The target is odorant binding protein 7 from aphids (Aphididae).

Target sequence: MNMLPATVLLAVVAATILKDSDAYLSEEAIKKTQKMLKNVCSKKHSVEEEVFTDIKKGIFPENNNNIKCYFACNFKTMQMVNQKGILDKKMFKDKMTMLAPPNVLAILLPPIEQCIGNDKDTEICQSSYNFIKCAHRVDPKSLEFLPL

Starting antibody Fv, numbered sequentially along each chain: VH: QVQLVQSGAEVKKPGASVKVSCKASGYTFTSYPIHWVRQAPGQGLEWMGTIAPKYDSTNYAQKFQGRVSMTRDTSTSTVYMELSSLRYEDTAVYYCARLLITKPKSSSGNEETNRSYWGQGTLVTVSS VL: QSVLTQPASVSGSPGQSITISCTGTSSDVGTFLFVSWYQQHPGKAPKLMIYEVSERASGVSSRFSGSKSGNTASLTISGLQAEDEADYYCFSLLLTGNFVFGGGTKLTVL

Predicted structure:
Amino acid sequence: MNMLPATVLLAVVAATILKDSDAYLSEEAIKKTQKMLKNVCSKKHSVEEEVFTDIKKGIFPENNNNIKCYFACNFKTMQMVNQKGILDKKMFKDKMTMLAPPNVLAILLPPIEQCIGNDKDTEICQSSYNFIKCAHRVDPKSLEFLPL
Amino acid sequence: QVQLVQSGAEVKKPGASVKVSCKASGYTFTSYPIHWVRQAPGQGLEWMGTIAPKYDSTNYAQKFQGRVSMTRDTSTSTVYMELSSLRYEDTAVYYCARLLITKPKSSSGNEETNRSYWGQGTLVTVSS
Amino acid sequence: QSVLTQPASVSGSPGQSITISCTGTSSDVGTFLFVSWYQQHPGKAPKLMIYEVSERASGVSSRFSGSKSGNTASLTISGLQAEDEADYYCFSLLLTGNFVFGGGTKLTVL
């Protein structure tokens, strides 16, 4: 019985993983996209860096309309807000499944499924912020893929 | 050995629909999105949309939203593009393609992923 | 009506260098981060030349180079040869998450 040595098996698995991840945005491309989105939306909605730091820690100020509209700006820029001005689950999901690598998508799909569509009568800045808070509750790692 | 083979040329009347197929081989079908790109006679390339076969997710150019449908059959490694309510200006060569914009630097030496792959093109003629 | 604007034509003599530009509109919908360049000879499918702004595709001559500054990407071809005469298209993923081709540039080698 002819068994491959462990080092050969590891190299084959690593090559397969790298090849599959090439089909979507790289982690470097995601980081560059996040920086550009933050630059675009920070010019429209002034947010102090302390607020971004707090959100990374799970602290969500409720009396800061600039941070709420900052997140709405991100979703509008990525065309995830439909013609009625509502954050759209299908548009969001289709964009992420098209662009995100599998490991990132596994983190993002649960909050997309659970957190969108619950407050369609809410103004877009608040509903975008509600999504961010809900996403943190579902999986805190999901915030790593937001432009903070 | 990556290969995209498309269905043959079609002649359609205005108002009809056309469905073009694209069979992929030589790679893991579900690992790469397939783009549909058309080119009218004497004109430039026009991106129509993308399908990611793994999740059956689609992203369509705004111009075609409501008229285009992209589907896949993973059992045959085939994608389909259907264009409805055809007009004379829809006369074009339709390509399926595996395109490249970015990739991780760790895979930069991989020749298969450092190029694009195009189907042979399918001429769709819309005439009375 | 592409969001990515290219000159309709450029020309150069054998041995010269030329640059083809690709500019997104100034709006958020025209912002792009990455660009690829495709070459197309008459009657043939396009061929990838440059991806990720500046990376050469497999088998592409070092005479082809790419760059980006602000919202304008450039394809530069040095040492022009007759076979470089073709149509050239930029292709990008916009910040909106949509893909787009530029309108195309016809390169003539005189």

All structures and binding outcomes here are computed predictions, not assay results.

Candidate 1. Heavy-chain K54 grazes target Y24, while light-chain V29 makes no steady contact. What follows from heavy-chain K54R + light-chain V29S?

Result: The pair is predicted to be advantageous and becomes the working design. Heavy-chain R54 still only grazes target Y24 and light-chain S29 has no steady partner, so the contacts leave the gain unexplained.

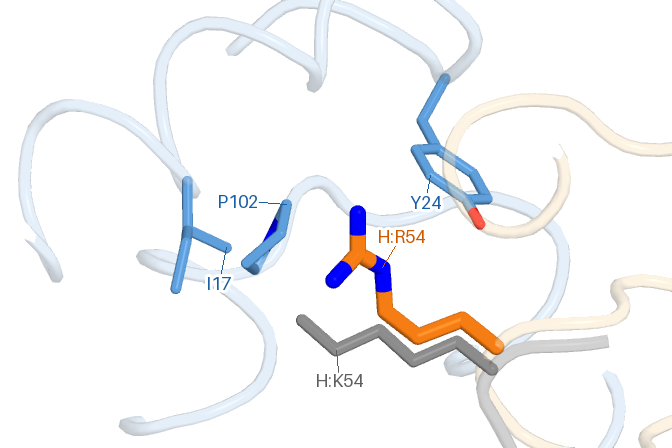
Heavy-chain K54R near target I17, Y24 and P102, with the old side chain gray, the new one orange and target residues blue. The close-ups each come from a single predicted structure, whose polar contacts are dashed; the description keeps to bonds found in a majority of the models.

Candidate 2. Heavy-chain T58 brushes target D94 and M98, and light-chain D28 forms a salt bridge with target K44. How does heavy-chain T58R + light-chain D28I fare?

Result: It is predicted to be tolerated, and the working design stays. Heavy-chain R58 remains peripheral. Light-chain I28 packs against target V40 and T77, which may offset the lost salt bridge.

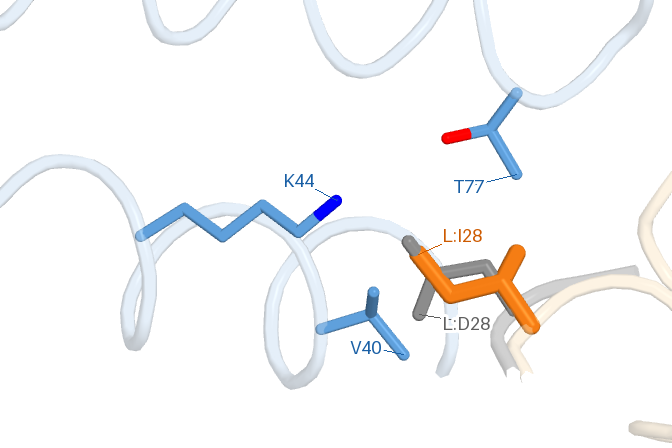
Light-chain D28I with target V40, K44 and T77.

Candidate 3. Heavy-chain S31 lightly touches target D20, A23 and Y24, and light-chain F99 grazes target L99. What does heavy-chain S31H + light-chain F99S do?

Result: The modelled interaction gets weaker, so both are dropped. Heavy-chain H31 hydrogen-bonds to target D20, but light-chain S99 loses touch, and light-chain contacts with target L25, K32 and M36 fall away. The aromatic ring may have supported neighboring loops.

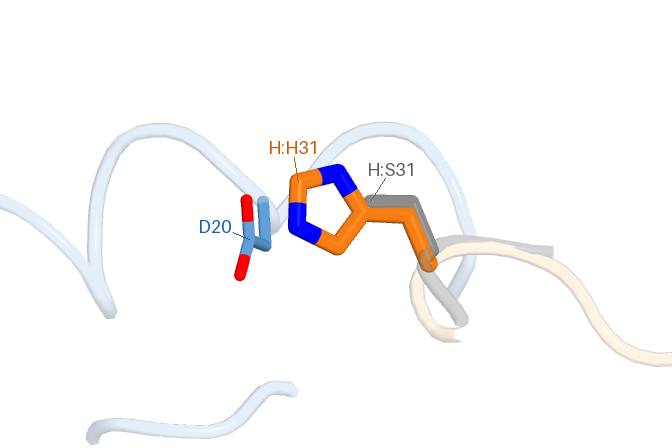
Heavy-chain S31H beside target D20.

Candidate 4. Light-chain T31, L33 and F34 cover target A29, K32, T33 and M36. Light-chain T96 rests on target Q79 and makes a backbone hydrogen bond to target K95. What about light-chain T31R + L33Y + F34M + T96E?

Result: This is a large predicted loss and is discarded. Light-chain R31 and E96 hydrogen-bond to target N39 and Q79, respectively, but the arginine sits near the like charge of target K43. Light-chain Y33 and M34 keep only target M36 and A29. Repulsion and thinner helix packing could both contribute.

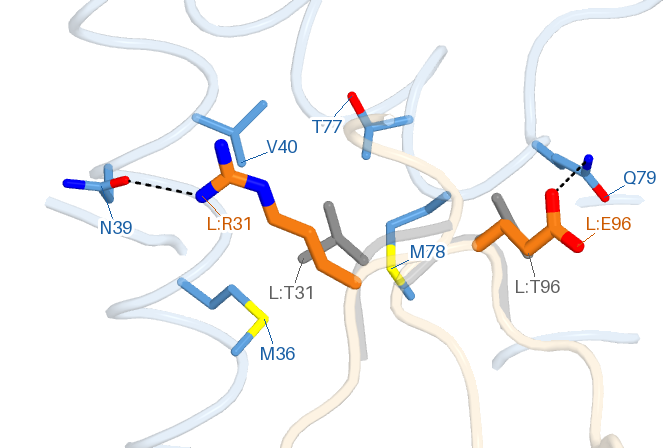
Light-chain T96E and T31R with target M36, N39, V40, T77, M78 and Q79.

Candidate 5. Heavy-chain T28 skims target D20, and heavy-chain T102 skims target D22, L25 and A29. Light-chain L93 packs against target L25 and L99, while light-chain G97 grazes target K95 and L99. How does heavy-chain T28D + T102N with light-chain L93M + G97N compare?

Result: The set is computed to be unfavorable and is not kept. Heavy-chain N102 and light-chain N97 hydrogen-bond to the backbone of target S26 and M78, respectively, and light-chain M93 retains its partners. However, light-chain L95 leaves target T77 and light-chain T96 loses its backbone bond, suggesting a disturbed CDR-L3.

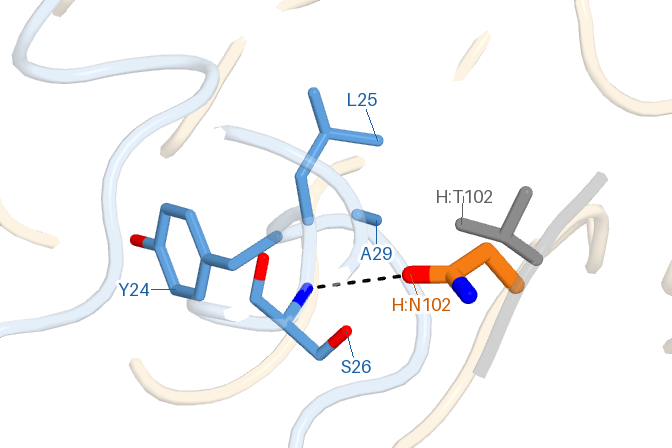
Heavy-chain T102N with target Y24, L25, S26 and A29.

Candidate 6. Heavy-chain A52 packs against target M98. What happens with heavy-chain A52S alone?

Result: Predicted binding hardly changes, and alanine stays. The serine only brushes target Y24, T97 and M98, so close packing here appears dispensable.

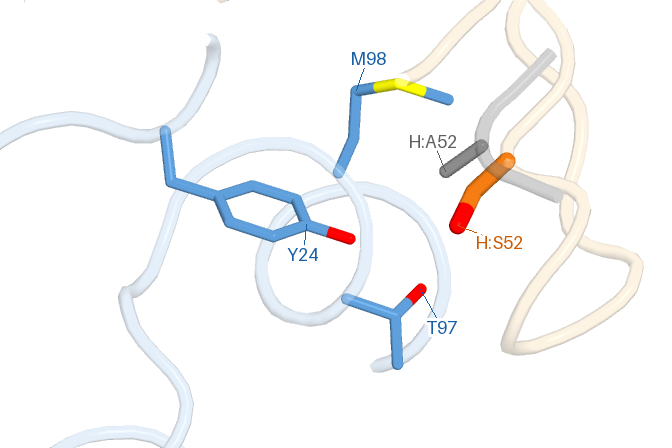
Heavy-chain A52S with target Y24, T97 and M98.

Candidate 7. Heavy-chain R54 grazes target Y24, while heavy-chain S57 lies against target D94 and hydrogen-bonds to target T97. What comes of heavy-chain R54L + S57H?

Result: The pair is expected to hurt and is set aside. The leucine finds no steady partner, and the histidine packs against target T97 without the hydrogen bond. Losing that bond is a plausible cause, though neither mutation is isolated.

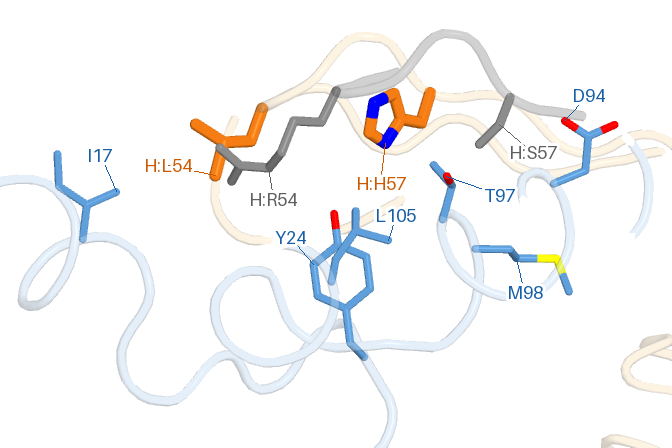
Heavy-chain S57H and R54L with target I17, Y24, D94, T97, M98 and L105.

Candidate 8. Heavy-chain P33 skims target A23, Y24 and M98. Light-chain G30 and V53 lack steady contacts, and light-chain T96 meets target Q79 and K95. What is the effect of heavy-chain P33N with light-chain G30D + V53D + T96S?

Result: The modelled interaction gets stronger, and all four enter the working design. Heavy-chain N33 hydrogen-bonds to the backbone of target M98, and light-chain D53 forms a salt bridge with target K32. Light-chain S96 keeps threonine's contacts, light-chain D30 makes none, and light-chain S29 now bonds to the backbone of target T77. These polar links may outweigh some lost light-chain packing.

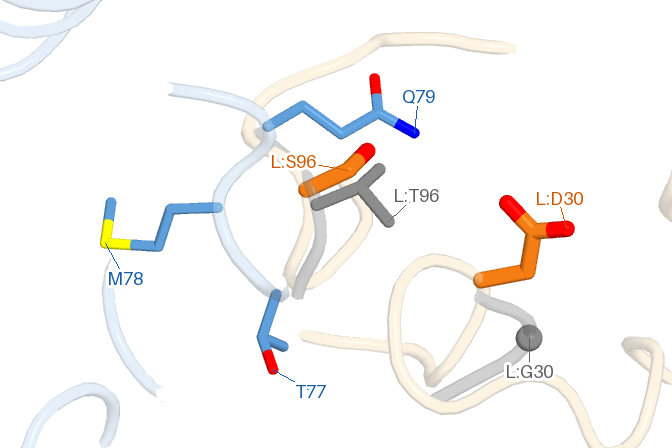
Light-chain T96S and G30D with target T77, M78 and Q79.

Candidate 9. Heavy-chain S57 and S107 hydrogen-bond to target T97 and D22, respectively, while light-chain D28 and D53 pair with target K44 and K32. Where does heavy-chain S57T + S107D with light-chain D28G + D53K land?

Result: It is computed to be roughly neutral, leaving the working design unchanged. Heavy-chain T57 keeps the hydrogen bond and packs against target D94. Both salt bridges vanish and heavy-chain D107 approaches the like charge of target D22, so neither bridge seems essential.

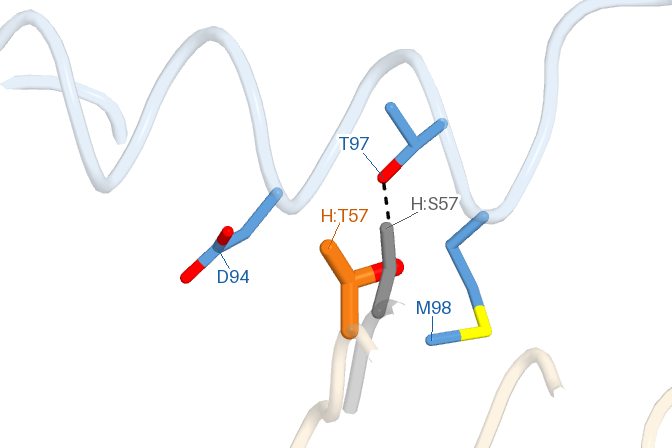
Heavy-chain S57T with target D94, T97 and M98.

Candidate 10. Light-chain L93 packs against target L99, and light-chain L95 against target L37 and T77. What does light-chain L93E + L95I bring?

Result: It is predicted to be severely damaging, so the leucines stay. The glutamate only grazes target L25 and L99, and the isoleucine trades target T77 for M36. Hydrogen bonds to target D22 and T77 also disappear. A charge among hydrophobic side chains is probably costly, though isoleucine's branching may matter too.

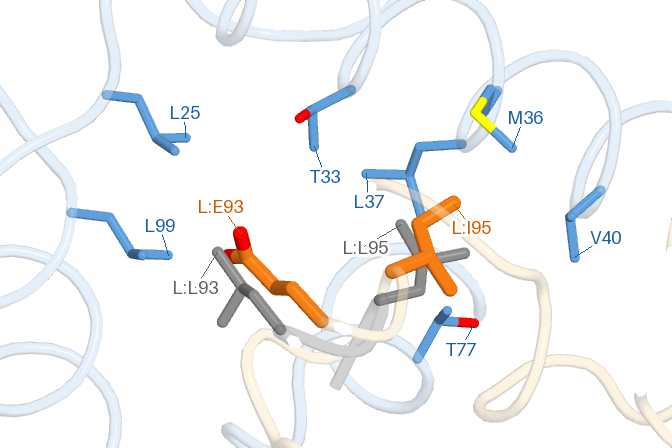
Light-chain L95I and L93E with target L25, T33, M36, L37, V40, T77 and L99.

Candidate 11. Heavy-chain T58 brushes target D94 and M98, and light-chain G97 grazes target K95 and L99. How does heavy-chain T58Y + light-chain G97V perform?

Result: The pair is predicted to be tolerated but is not adopted. The tyrosine hydrogen-bonds to target K90, and the valine packs against target M78, K95 and L99. Losses elsewhere, including light-chain L93's contact with target L99, may cancel these additions.

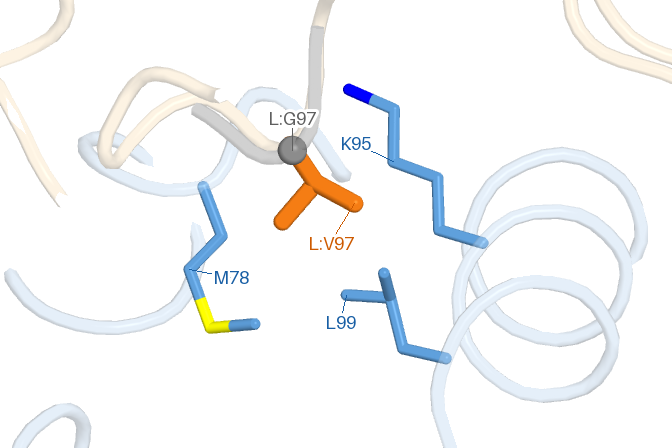
Light-chain G97V with target M78, K95 and L99.

Candidate 12. Heavy-chain Y32 lies on target D22 and A23, heavy-chain T102 skims the target between D22 and A29, and heavy-chain K103 packs against target D22. Light-chain L93 meets target L99. What follows from heavy-chain Y32L + T102A + K103R with light-chain L93F?

Result: The set is expected to hurt badly and is dropped. Light-chain F93 packs against target L25 and L99, but the new heavy-chain residues make only glancing contact. Heavy-chain S107 and T113 lose their hydrogen bonds to target D22, and a new salt bridge there from heavy-chain R98 apparently cannot compensate.

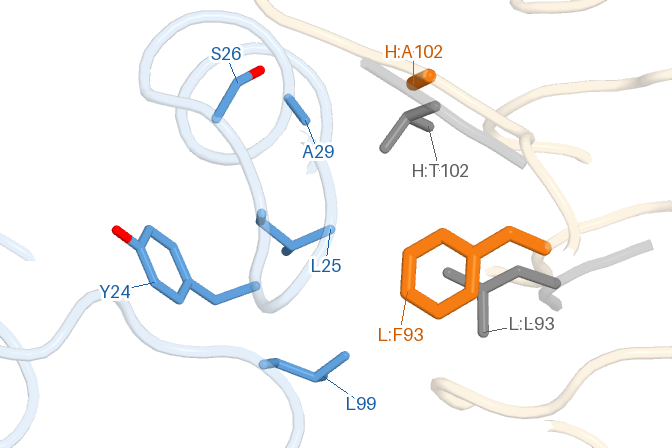
Light-chain L93F and heavy-chain T102A with target Y24, L25, S26, A29 and L99.

Candidate 13. Heavy-chain T50 packs against target M98, which heavy-chain N59 grazes. Light-chain L33 covers target T33 and M36, and light-chain S96 meets target Q79 and K95. What about heavy-chain T50I + N59L with light-chain L33F + S96L?

Result: The combination is computed to be strongly unfavorable, and the working design stands. The antibody shifts on the target. Heavy-chain I50 and L59 both pack against target M98, but light-chain F33 moves to target A29 and light-chain L96 exchanges target Q79 for M36. The added bulk may not fit the original pose.

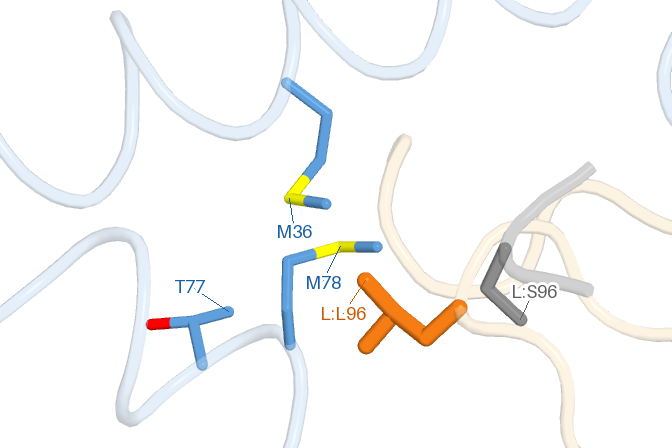
Light-chain S96L with target M36, T77 and M78, the old binder overlaid on the new pose.

Candidate 14. Light-chain G97 grazes target K95 and L99. What does light-chain G97L do by itself?

Result: It gives a predicted gain and joins the working design. The leucine packs against target M78, K95 and L99, while heavy-chain N59 and light-chain F99 settle against target M98. It probably fills hydrophobic space that glycine leaves empty. Valine and asparagine reached the same residues without a predicted gain, but their accompanying mutations prevent a direct comparison.

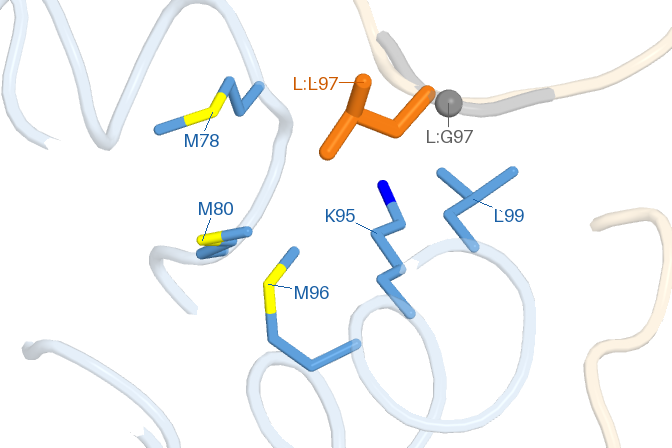
Light-chain G97L with target M78, M80, K95, M96 and L99.

Candidate 14 is the best overall, with a confidently modelled interface and a large predicted gain over the start. It carries heavy-chain P33N + K54R and light-chain V29S + G30D + V53D + T96S + G97L.

Final sequence: VH: QVQLVQSGAEVKKPGASVKVSCKASGYTFTSYNIHWVRQAPGQGLEWMGTIAPRYDSTNYAQKFQGRVSMTRDTSTSTVYMELSSLRYEDTAVYYCARLLITKPKSSSGNEETNRSYWGQGTLVTVSS VL: QSVLTQPASVSGSPGQSITISCTGTSSDSDTFLFVSWYQQHPGKAPKLMIYEDSERASGVSSRFSGSKSGNTASLTISGLQAEDEADYYCFSLLLSLNFVFGGGTKLTVL

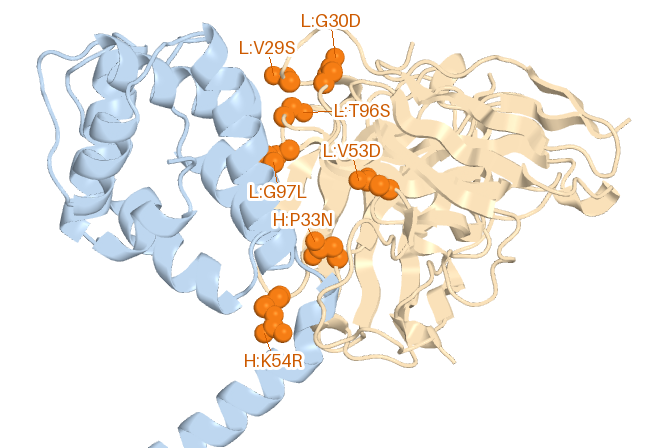
The final complex, with the target pale blue, the binder pale orange and side chains that differ from the start as orange spheres.

The predictions favor hydrophobic packing around target M78, M98 and L99, most clearly through leucine at light-chain 97. They also favor keeping leucines at light-chain 33, 93 and 95 and phenylalanines at light-chain 34 and 99, although these were only changed in combinations.

Around that core, the favored design offers asparagine at heavy-chain 33 to the backbone of target M98, a small hydroxyl side chain at heavy-chain 57 to target T97, and serine at light-chain 96 beside target Q79. Heavy-chain Y32 and CDR-H3 hold target D22 and A23, and heavy-chain R54 ends up in a salt bridge with target D20. The salt bridges to target K32 and K44 appear optional. The predictions argue against charge at light-chain 93, several bulky substitutions at once, and new hydrogen bonds bought at the cost of existing packing.